How does a protein grip a surface that is part charged helix and part exposed strand? Charged side chains and backbone groups are well served by water, so a binder must replace whatever hydrogen bonds it displaces. That was the problem posed by this site on an AsnC family transcriptional regulator, and the binder was a nanobody. All structures and binding effects here came from model predictions, and none was an experimental finding.

The target was: MDETDYKIIDFLREDSRETNMEIARKLNVSEGTIRKRIMNLVNSGIIRKFTIETSLSIEGIVLIELDSRQASNTLKTLKSLYSDIYEFSGSIDVAVRISKNTIEELNMEVDKIRDLKGVVNTDTMVRLK

The starting nanobody was: QVQLVESGGGSAQPGGSLRLSCAVSGSGFITLTMGWFRQAPGKQRELVARIRSSSGSTNYADSVKGRFTISRDNGWNTVYLQSNSLKPEDSAVYYCNVSALNLKLRRLRDYWGQGTQVTVSS

This is the structural model for those sequences.
Amino acid sequence: MDETDYKIIDFLREDSRETNMEIARKLNVSEGTIRKRIMNLVNSGIIRKFTIETSLSIEGIVLIELDSRQASNTLKTLKSLYSDIYEFSGSIDVAVRISKNTIEELNMEVDKIRDLKGVVNTDTMVRLK
Amino acid sequence: QVQLVESGGGSAQPGGSLRLSCAVSGSGFITLTMGWFRQAPGKQRELVARIRSSSGSTNYADSVKGRFTISRDNGWNTVYLQSNSLKPEDSAVYYCNVSALNLKLRRLRDYWGQGTQVTVSS
């Protein structure tokens, strides 16, 4: 990655709908150069996904207590299912950020987590609207 | 705070029946899911049955389908597990589980009973 790649990432962080032409104009390079650089960032895994934030969703941070004897395996499973996952020091605390359209859909997703081997307990902080 | 009180466990002969009950008490919460899990010695805890408050829809483990029935009272204060045609493999500690939303705290939490032993003689 070079300085141009970091600048592309910064522009997309501010507005992920910014066009390749707009970014190219700001950086004084060709649109084709921006398109190729973004493709390479995606293919290399530096850019993992493009997504949206909406006021219509119910968001939850699911705090998960894991059985210490199985925590490594369960964490691998959770990482395969969720990209917004966080591991914390101290007692085993794993958090997953989940967005759904309704509290019932959020609860259904939390049910799936609860059903995984090695999950002892869940506690979800629900974002206020 | 939510409290869960389980009852109805005990011993049964193969082919017998037991009815488990779980009373849910407390205030300031909305129950979203009620259910039963079980854990036999040396095994992982597994879902037995679940019922959703919004739709009344149910889920059962394959090992209990057709033999066990989950139900609840009209007020969603008690969940039942009618366990028929019991087998030695059904012997386990059964745990009531409730997923409930605390509106004031904005928390969707798991609550677990202390467990009740079901023993089916071999």

Numbering ran sequentially along each chain, without an antibody scheme. At the start, CDR1 and CDR2 faced the target helix bearing N107, D111 and D115, while CDR3 ran beside the target strand from T122 to V126. Each variant was compared with its parent, the best design up to that point.

R52Q with N97S was worth a look, because it left predicted binding about where it was. In CDR2, R52 had formed salt bridges with target E104 and D111, whereas glutamine only grazed the helix. In CDR3, S97 gained a hydrogen bond to target R114. Either those bridges mattered little or the gain offset them. The parent stayed.

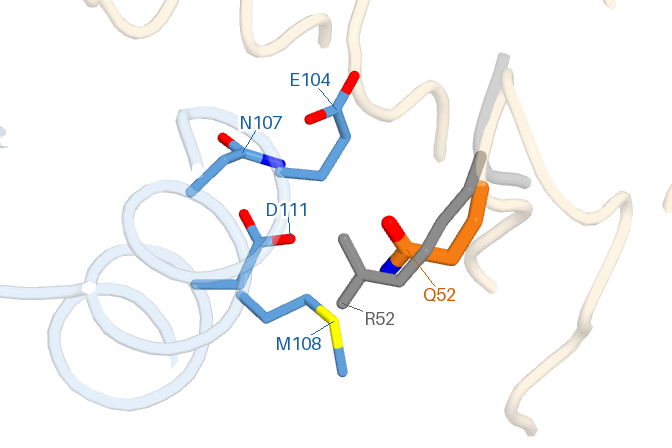
R52Q near target E104, N107, M108 and D111, with the old side chain gray, the new one orange and the target's residues blue. The close-ups each come from a single predicted structure, whose polar contacts are dashed; only those that persist from model to model count as bonds in the text.

So, R52Y, R106H and D110G versus the parent: the variant was predicted to bind tighter, and became the new parent. Y52 gave up the salt bridges but still lay against target M108, a good partner for an aromatic ring. In CDR3, H106 kept arginine's backbone hydrogen bond to target V126, while G110 lost aspartate's salt bridge to target R114. No single mutation could take the credit.

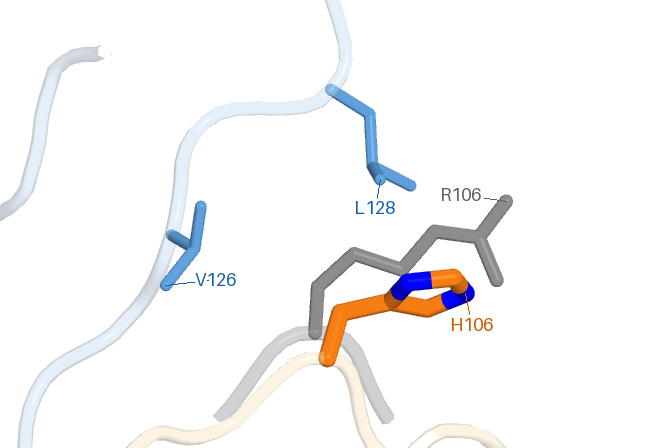
R106H beside target V126 and L128.

The modeled complex suggested that R50H, S99R and L108K greatly loosened binding. No reliable pose emerged. In the parent, CDR2's R50 paired with target D111 and D115, while CDR3's S99 and L108 both met target N107. Mostly neutral histidine would replace those salt bridges poorly, and lysine put a charge where leucine had packed against target V110.

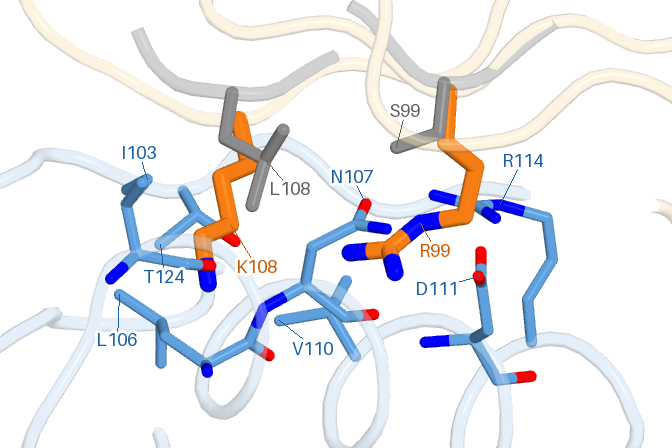
L108K and S99R laid onto the parent's pose, near target N107, V110, D111 and T124.

Here's what L32F with R50E did: it sharply lowered predicted affinity and left no dependable pose. CDR1's L32 had rested on target N107. Glutamate at binder position 50 would face target D111 and D115, so repulsion was a plausible cause, though the phenylalanine could not be cleared.

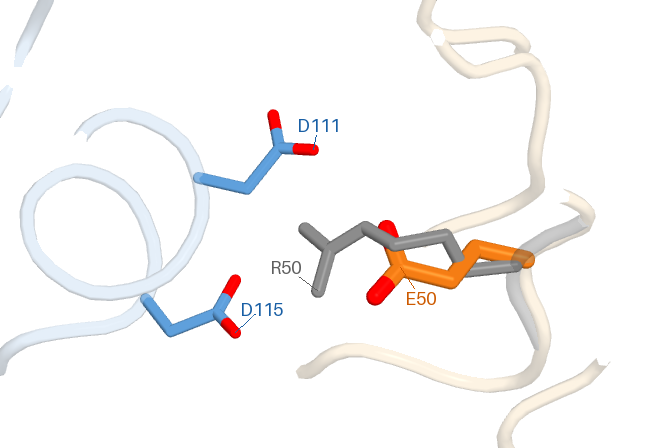
R50E laid onto the parent's pose, with target D111 and D115.

The binder then received R107K and G110D. The predicted outcome was a steep decline, with no settled pose. CDR3's R107 had lain across target D123 and M125, forming a salt bridge with the aspartate. Lysine kept the charge but lacked the flat guanidinium group, and the restored aspartate may also have hurt.

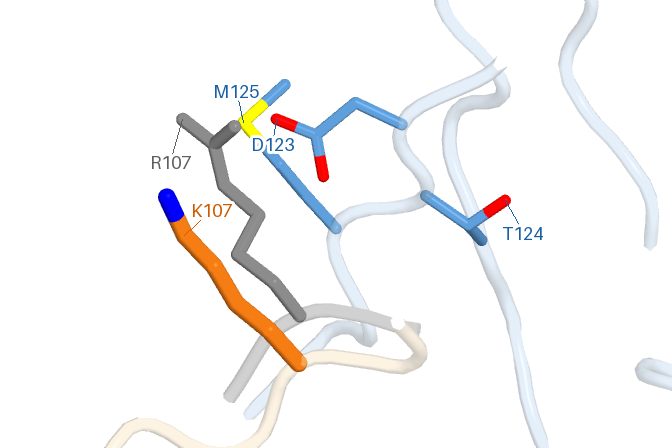
R107K beside target D123, T124 and M125.

The prediction placed S99D, R107A and L108I far below the parent, without a credible pose. Alanine could not reach target D123, aspartate brought negative charge near the acidic helix, and isoleucine branched close to a backbone that had hydrogen-bonded to target T124. Any of these could have contributed.

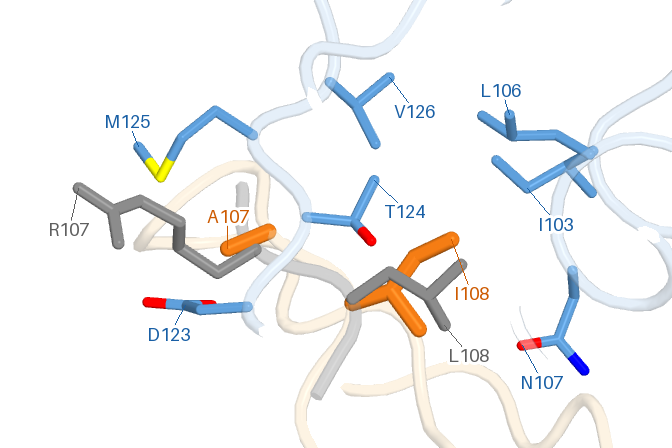
L108I and R107A near target N107, D123, T124 and M125.

T33R, R50N and L108T were worth a look, because together they severely impaired predicted binding, leaving the pose undefined. CDR1's small T33 had hydrogen-bonded to target N107 and D111, where arginine may not have fitted. The other mutations removed R50's charge and much of L108's nonpolar surface.

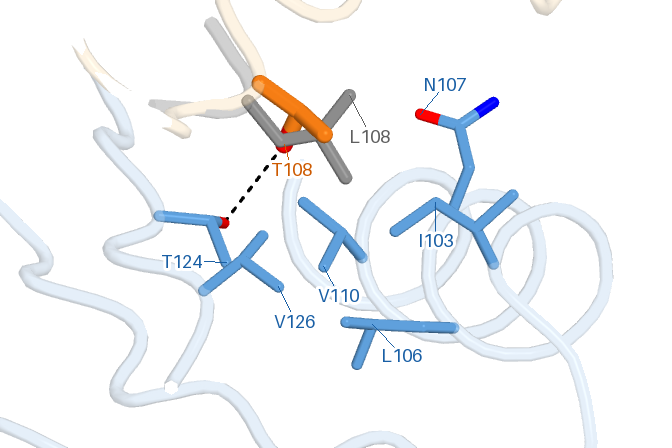
L108T among target I103, N107, V110 and T124.

So, R50Y, L108V and R109N versus the parent: the variant was predicted to bind far more weakly, and no pose could be trusted. CDR3's R109 had formed its own salt bridge with target D123. The variant thus removed positive charge opposite both helix and strand, while shortening the leucine between them.

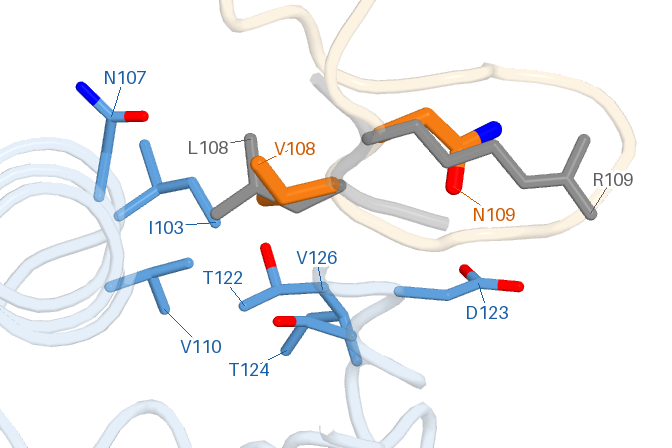
L108V and R109N laid onto the parent's pose, near target N107, V110, D123 and T124.

The modeled complex suggested that L32T, Y52H and L108V loosened binding drastically, again with no clear pose. Every arginine remained, but the side chains that had covered target N107, M108 and V110 became smaller or more polar. Charge pairing alone was apparently insufficient.

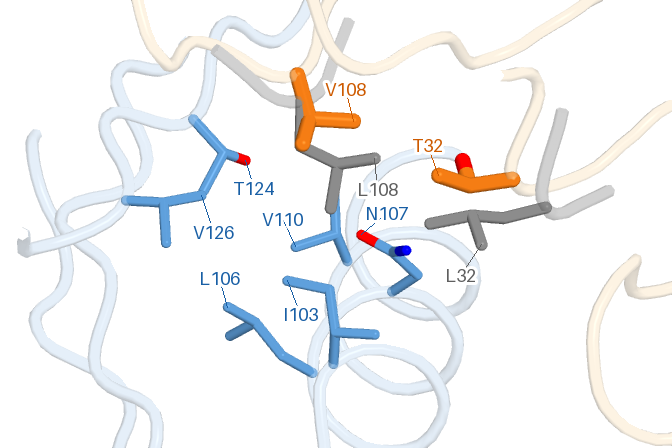
L108V and L32T near target I103, N107, V110 and T124.

Here's what S99N with R109S did: it lowered predicted affinity. N99 kept the hydrogen bond to target N107 and added others to target D111 and R114. S109 hydrogen-bonded to target D123 in place of the salt bridge, and the binder's R107 stopped packing on that aspartate. The new hydrogen bonds seemingly did not repay the losses.

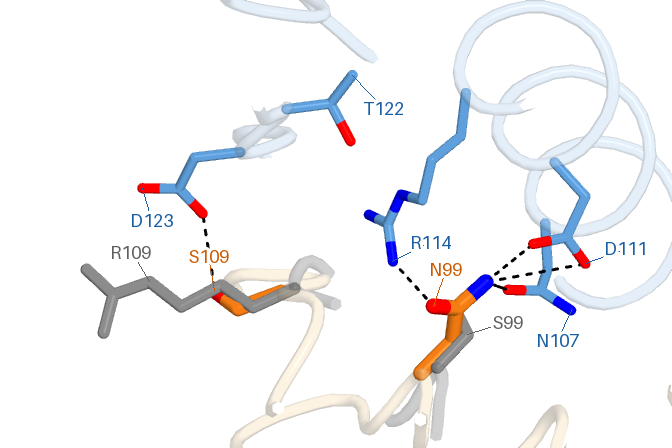
S99N and R109S with target N107, D111, R114 and D123.

The next change was L32Y with S99G. The predicted outcome was a decline. Tyrosine extended CDR1's contact from target N107 to I103 and E104, but glycine had no hydroxyl to hydrogen-bond with N107. That loss, or a more flexible CDR3, may have outweighed the broader packing.

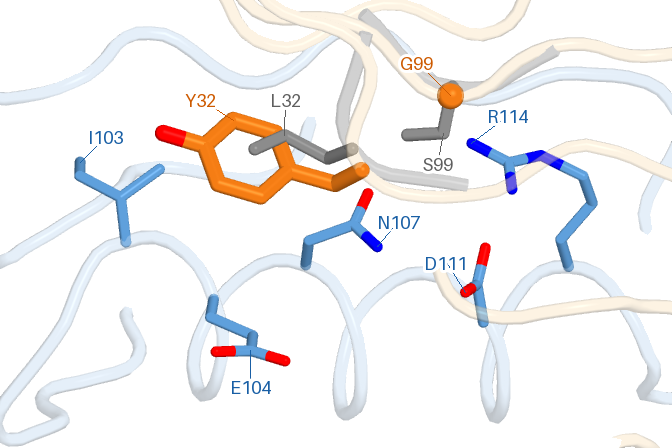
L32Y and S99G near target I103, E104 and N107.

The prediction placed L32Y with H106R above the parent, and both mutations were carried forward. Y32 again spread across target I103, E104 and N107, this time with the binder's S99 intact. R106, like histidine, bonded to target V126 through its backbone and packed on target L128. The contacts pointed toward the tyrosine, although it was never tested alone.

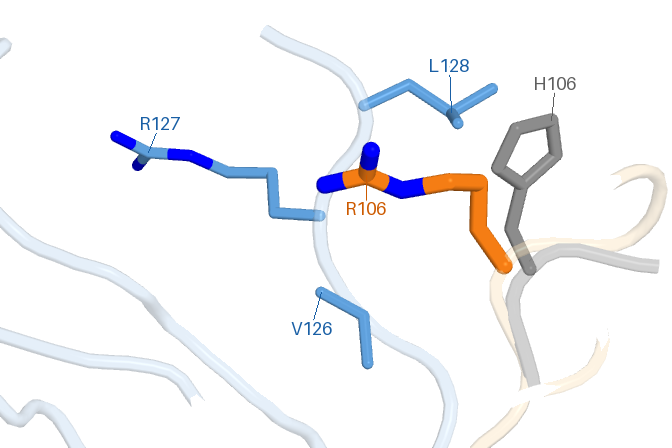
H106R beside target V126, R127 and L128.

R50H with L108Y was worth a look, because it badly impaired predicted binding and yielded no convincing pose. The salt bridges to target D111 and D115 lost their arginine, and a bulky ring may have crowded the space between target N107 and T124. The parent was kept.

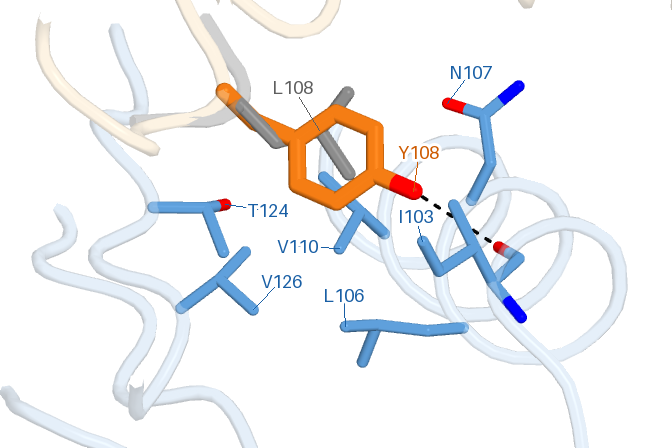
L108Y among target I103, N107, V110 and T124.

So, T31I and L103I versus the parent: the variant was predicted to bind tighter, and took over as parent. Neither binder position, in CDR1 and CDR3 respectively, touched the target consistently before or after. The contacts did not explain the gain, though a shift in loop shape was possible.

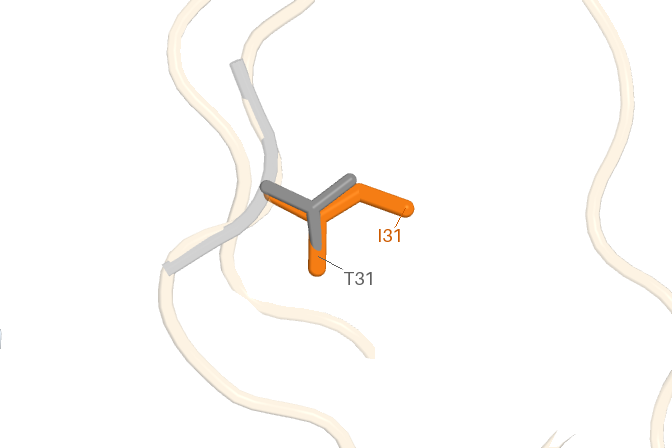
T31I, with no target residue close enough to be drawn.

The modeled complex suggested that T33G, R106Q and R107G loosened binding greatly, with no reliable pose. The glycines removed the side chains that had engaged target N107 and D111 on the helix and D123 and M125 on the strand. Glutamine could in principle have kept the backbone bond to target V126, making it a less obvious suspect.

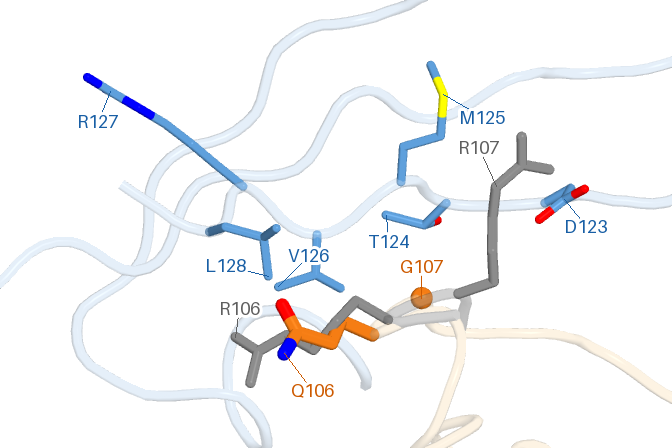
R106Q and R107G laid onto the parent's pose, along target D123 to L128.

Here's what Y32M, Y52T and N97D did: they lowered predicted affinity sharply. M32 reached the same target residues as tyrosine, and D97 gained a salt bridge to target R114. But T52 lost touch with target M108, and the binder's framework W112 lost its contacts with target R114 and N121. The new ion pair apparently could not replace that aromatic packing.

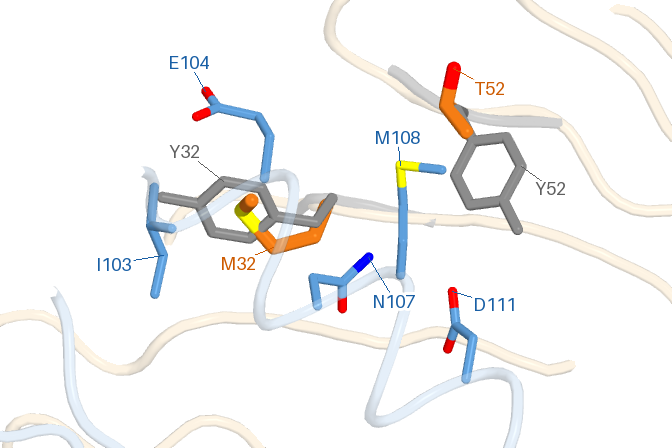
Y32M and Y52T facing target I103, E104, N107, M108 and D111.

The binder was then given Y32S, R50Y and R109K. The predicted outcome was a large decline, with the pose unresolved. Serine was too short to cover the helix as Y32 had, and tyrosine offered no charge to target D111 and D115. Those losses obscured whether lysine could serve target D123.

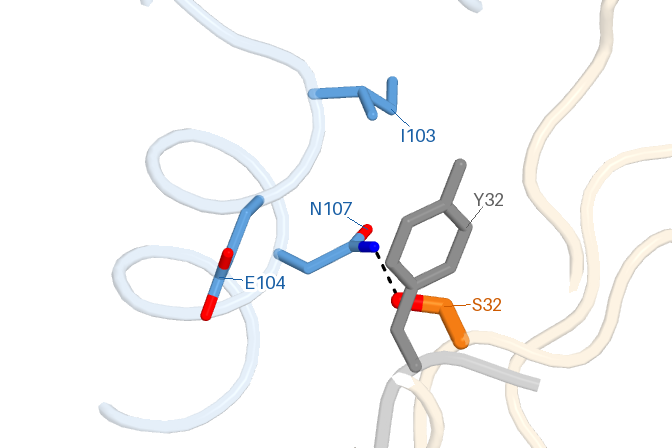
Y32S near target I103, E104 and N107.

The prediction placed I31T, Y32L and G110D, all reversions, far below the parent. T31 remained out of contact, and L32 retreated to target N107 alone. D110 regained its salt bridge with target R114 but lost the backbone hydrogen bonds that glycine by then made with target N121 and T122. Glycine may have let CDR3 sit closer to the strand.

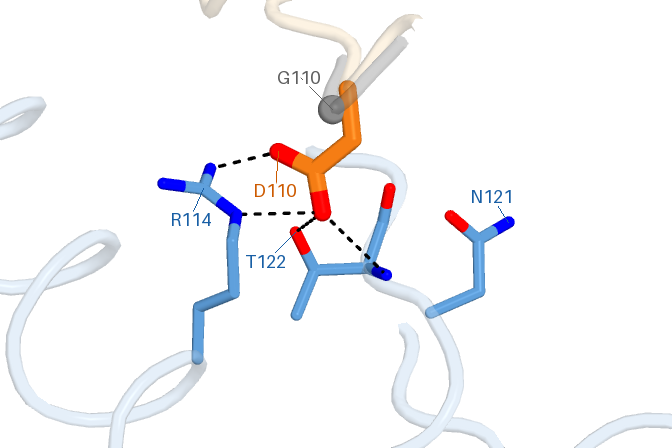
G110D beside target R114, N121 and T122.

The best design therefore carried T31I, L32Y, R52Y, L103I and D110G. It was predicted to bind far better than the start, with moderate confidence in its interface.

Its sequence was: QVQLVESGGGSAQPGGSLRLSCAVSGSGFIIYTMGWFRQAPGKQRELVARIYSSSGSTNYADSVKGRFTISRDNGWNTVYLQSNSLKPEDSAVYYCNVSALNIKLRRLRGYWGQGTQVTVSS

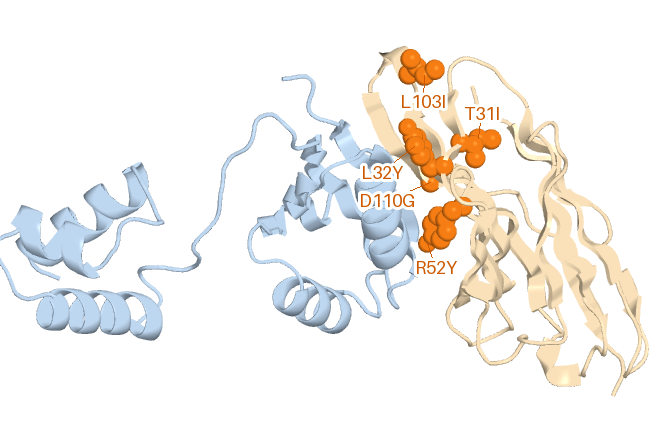
The final complex, with the target pale blue, the binder pale orange and the side chains that differ from the start as orange spheres.

What, then, did this target want? Along its helix, the predictions favored tyrosines at binder positions 32 and 52, covering target I103, N107 and M108, with small hydroxyl side chains at 33 and 99 hydrogen-bonding to target N107. They favored arginine at binder position 50 for target D111 and D115, and at 107 and 109 for target D123. Along the strand, they favored backbone pairing through binder positions 106, 108 and 110, with leucine at 108 and glycine at 110.

The changes to avoid were replacing the binder's R50, R107 or L108, which always coincided with loss of the pose, and trading packing or backbone pairing for an extra salt bridge to target R114. Because mutations always came in groups, each of these preferences remained an inference from the predictions.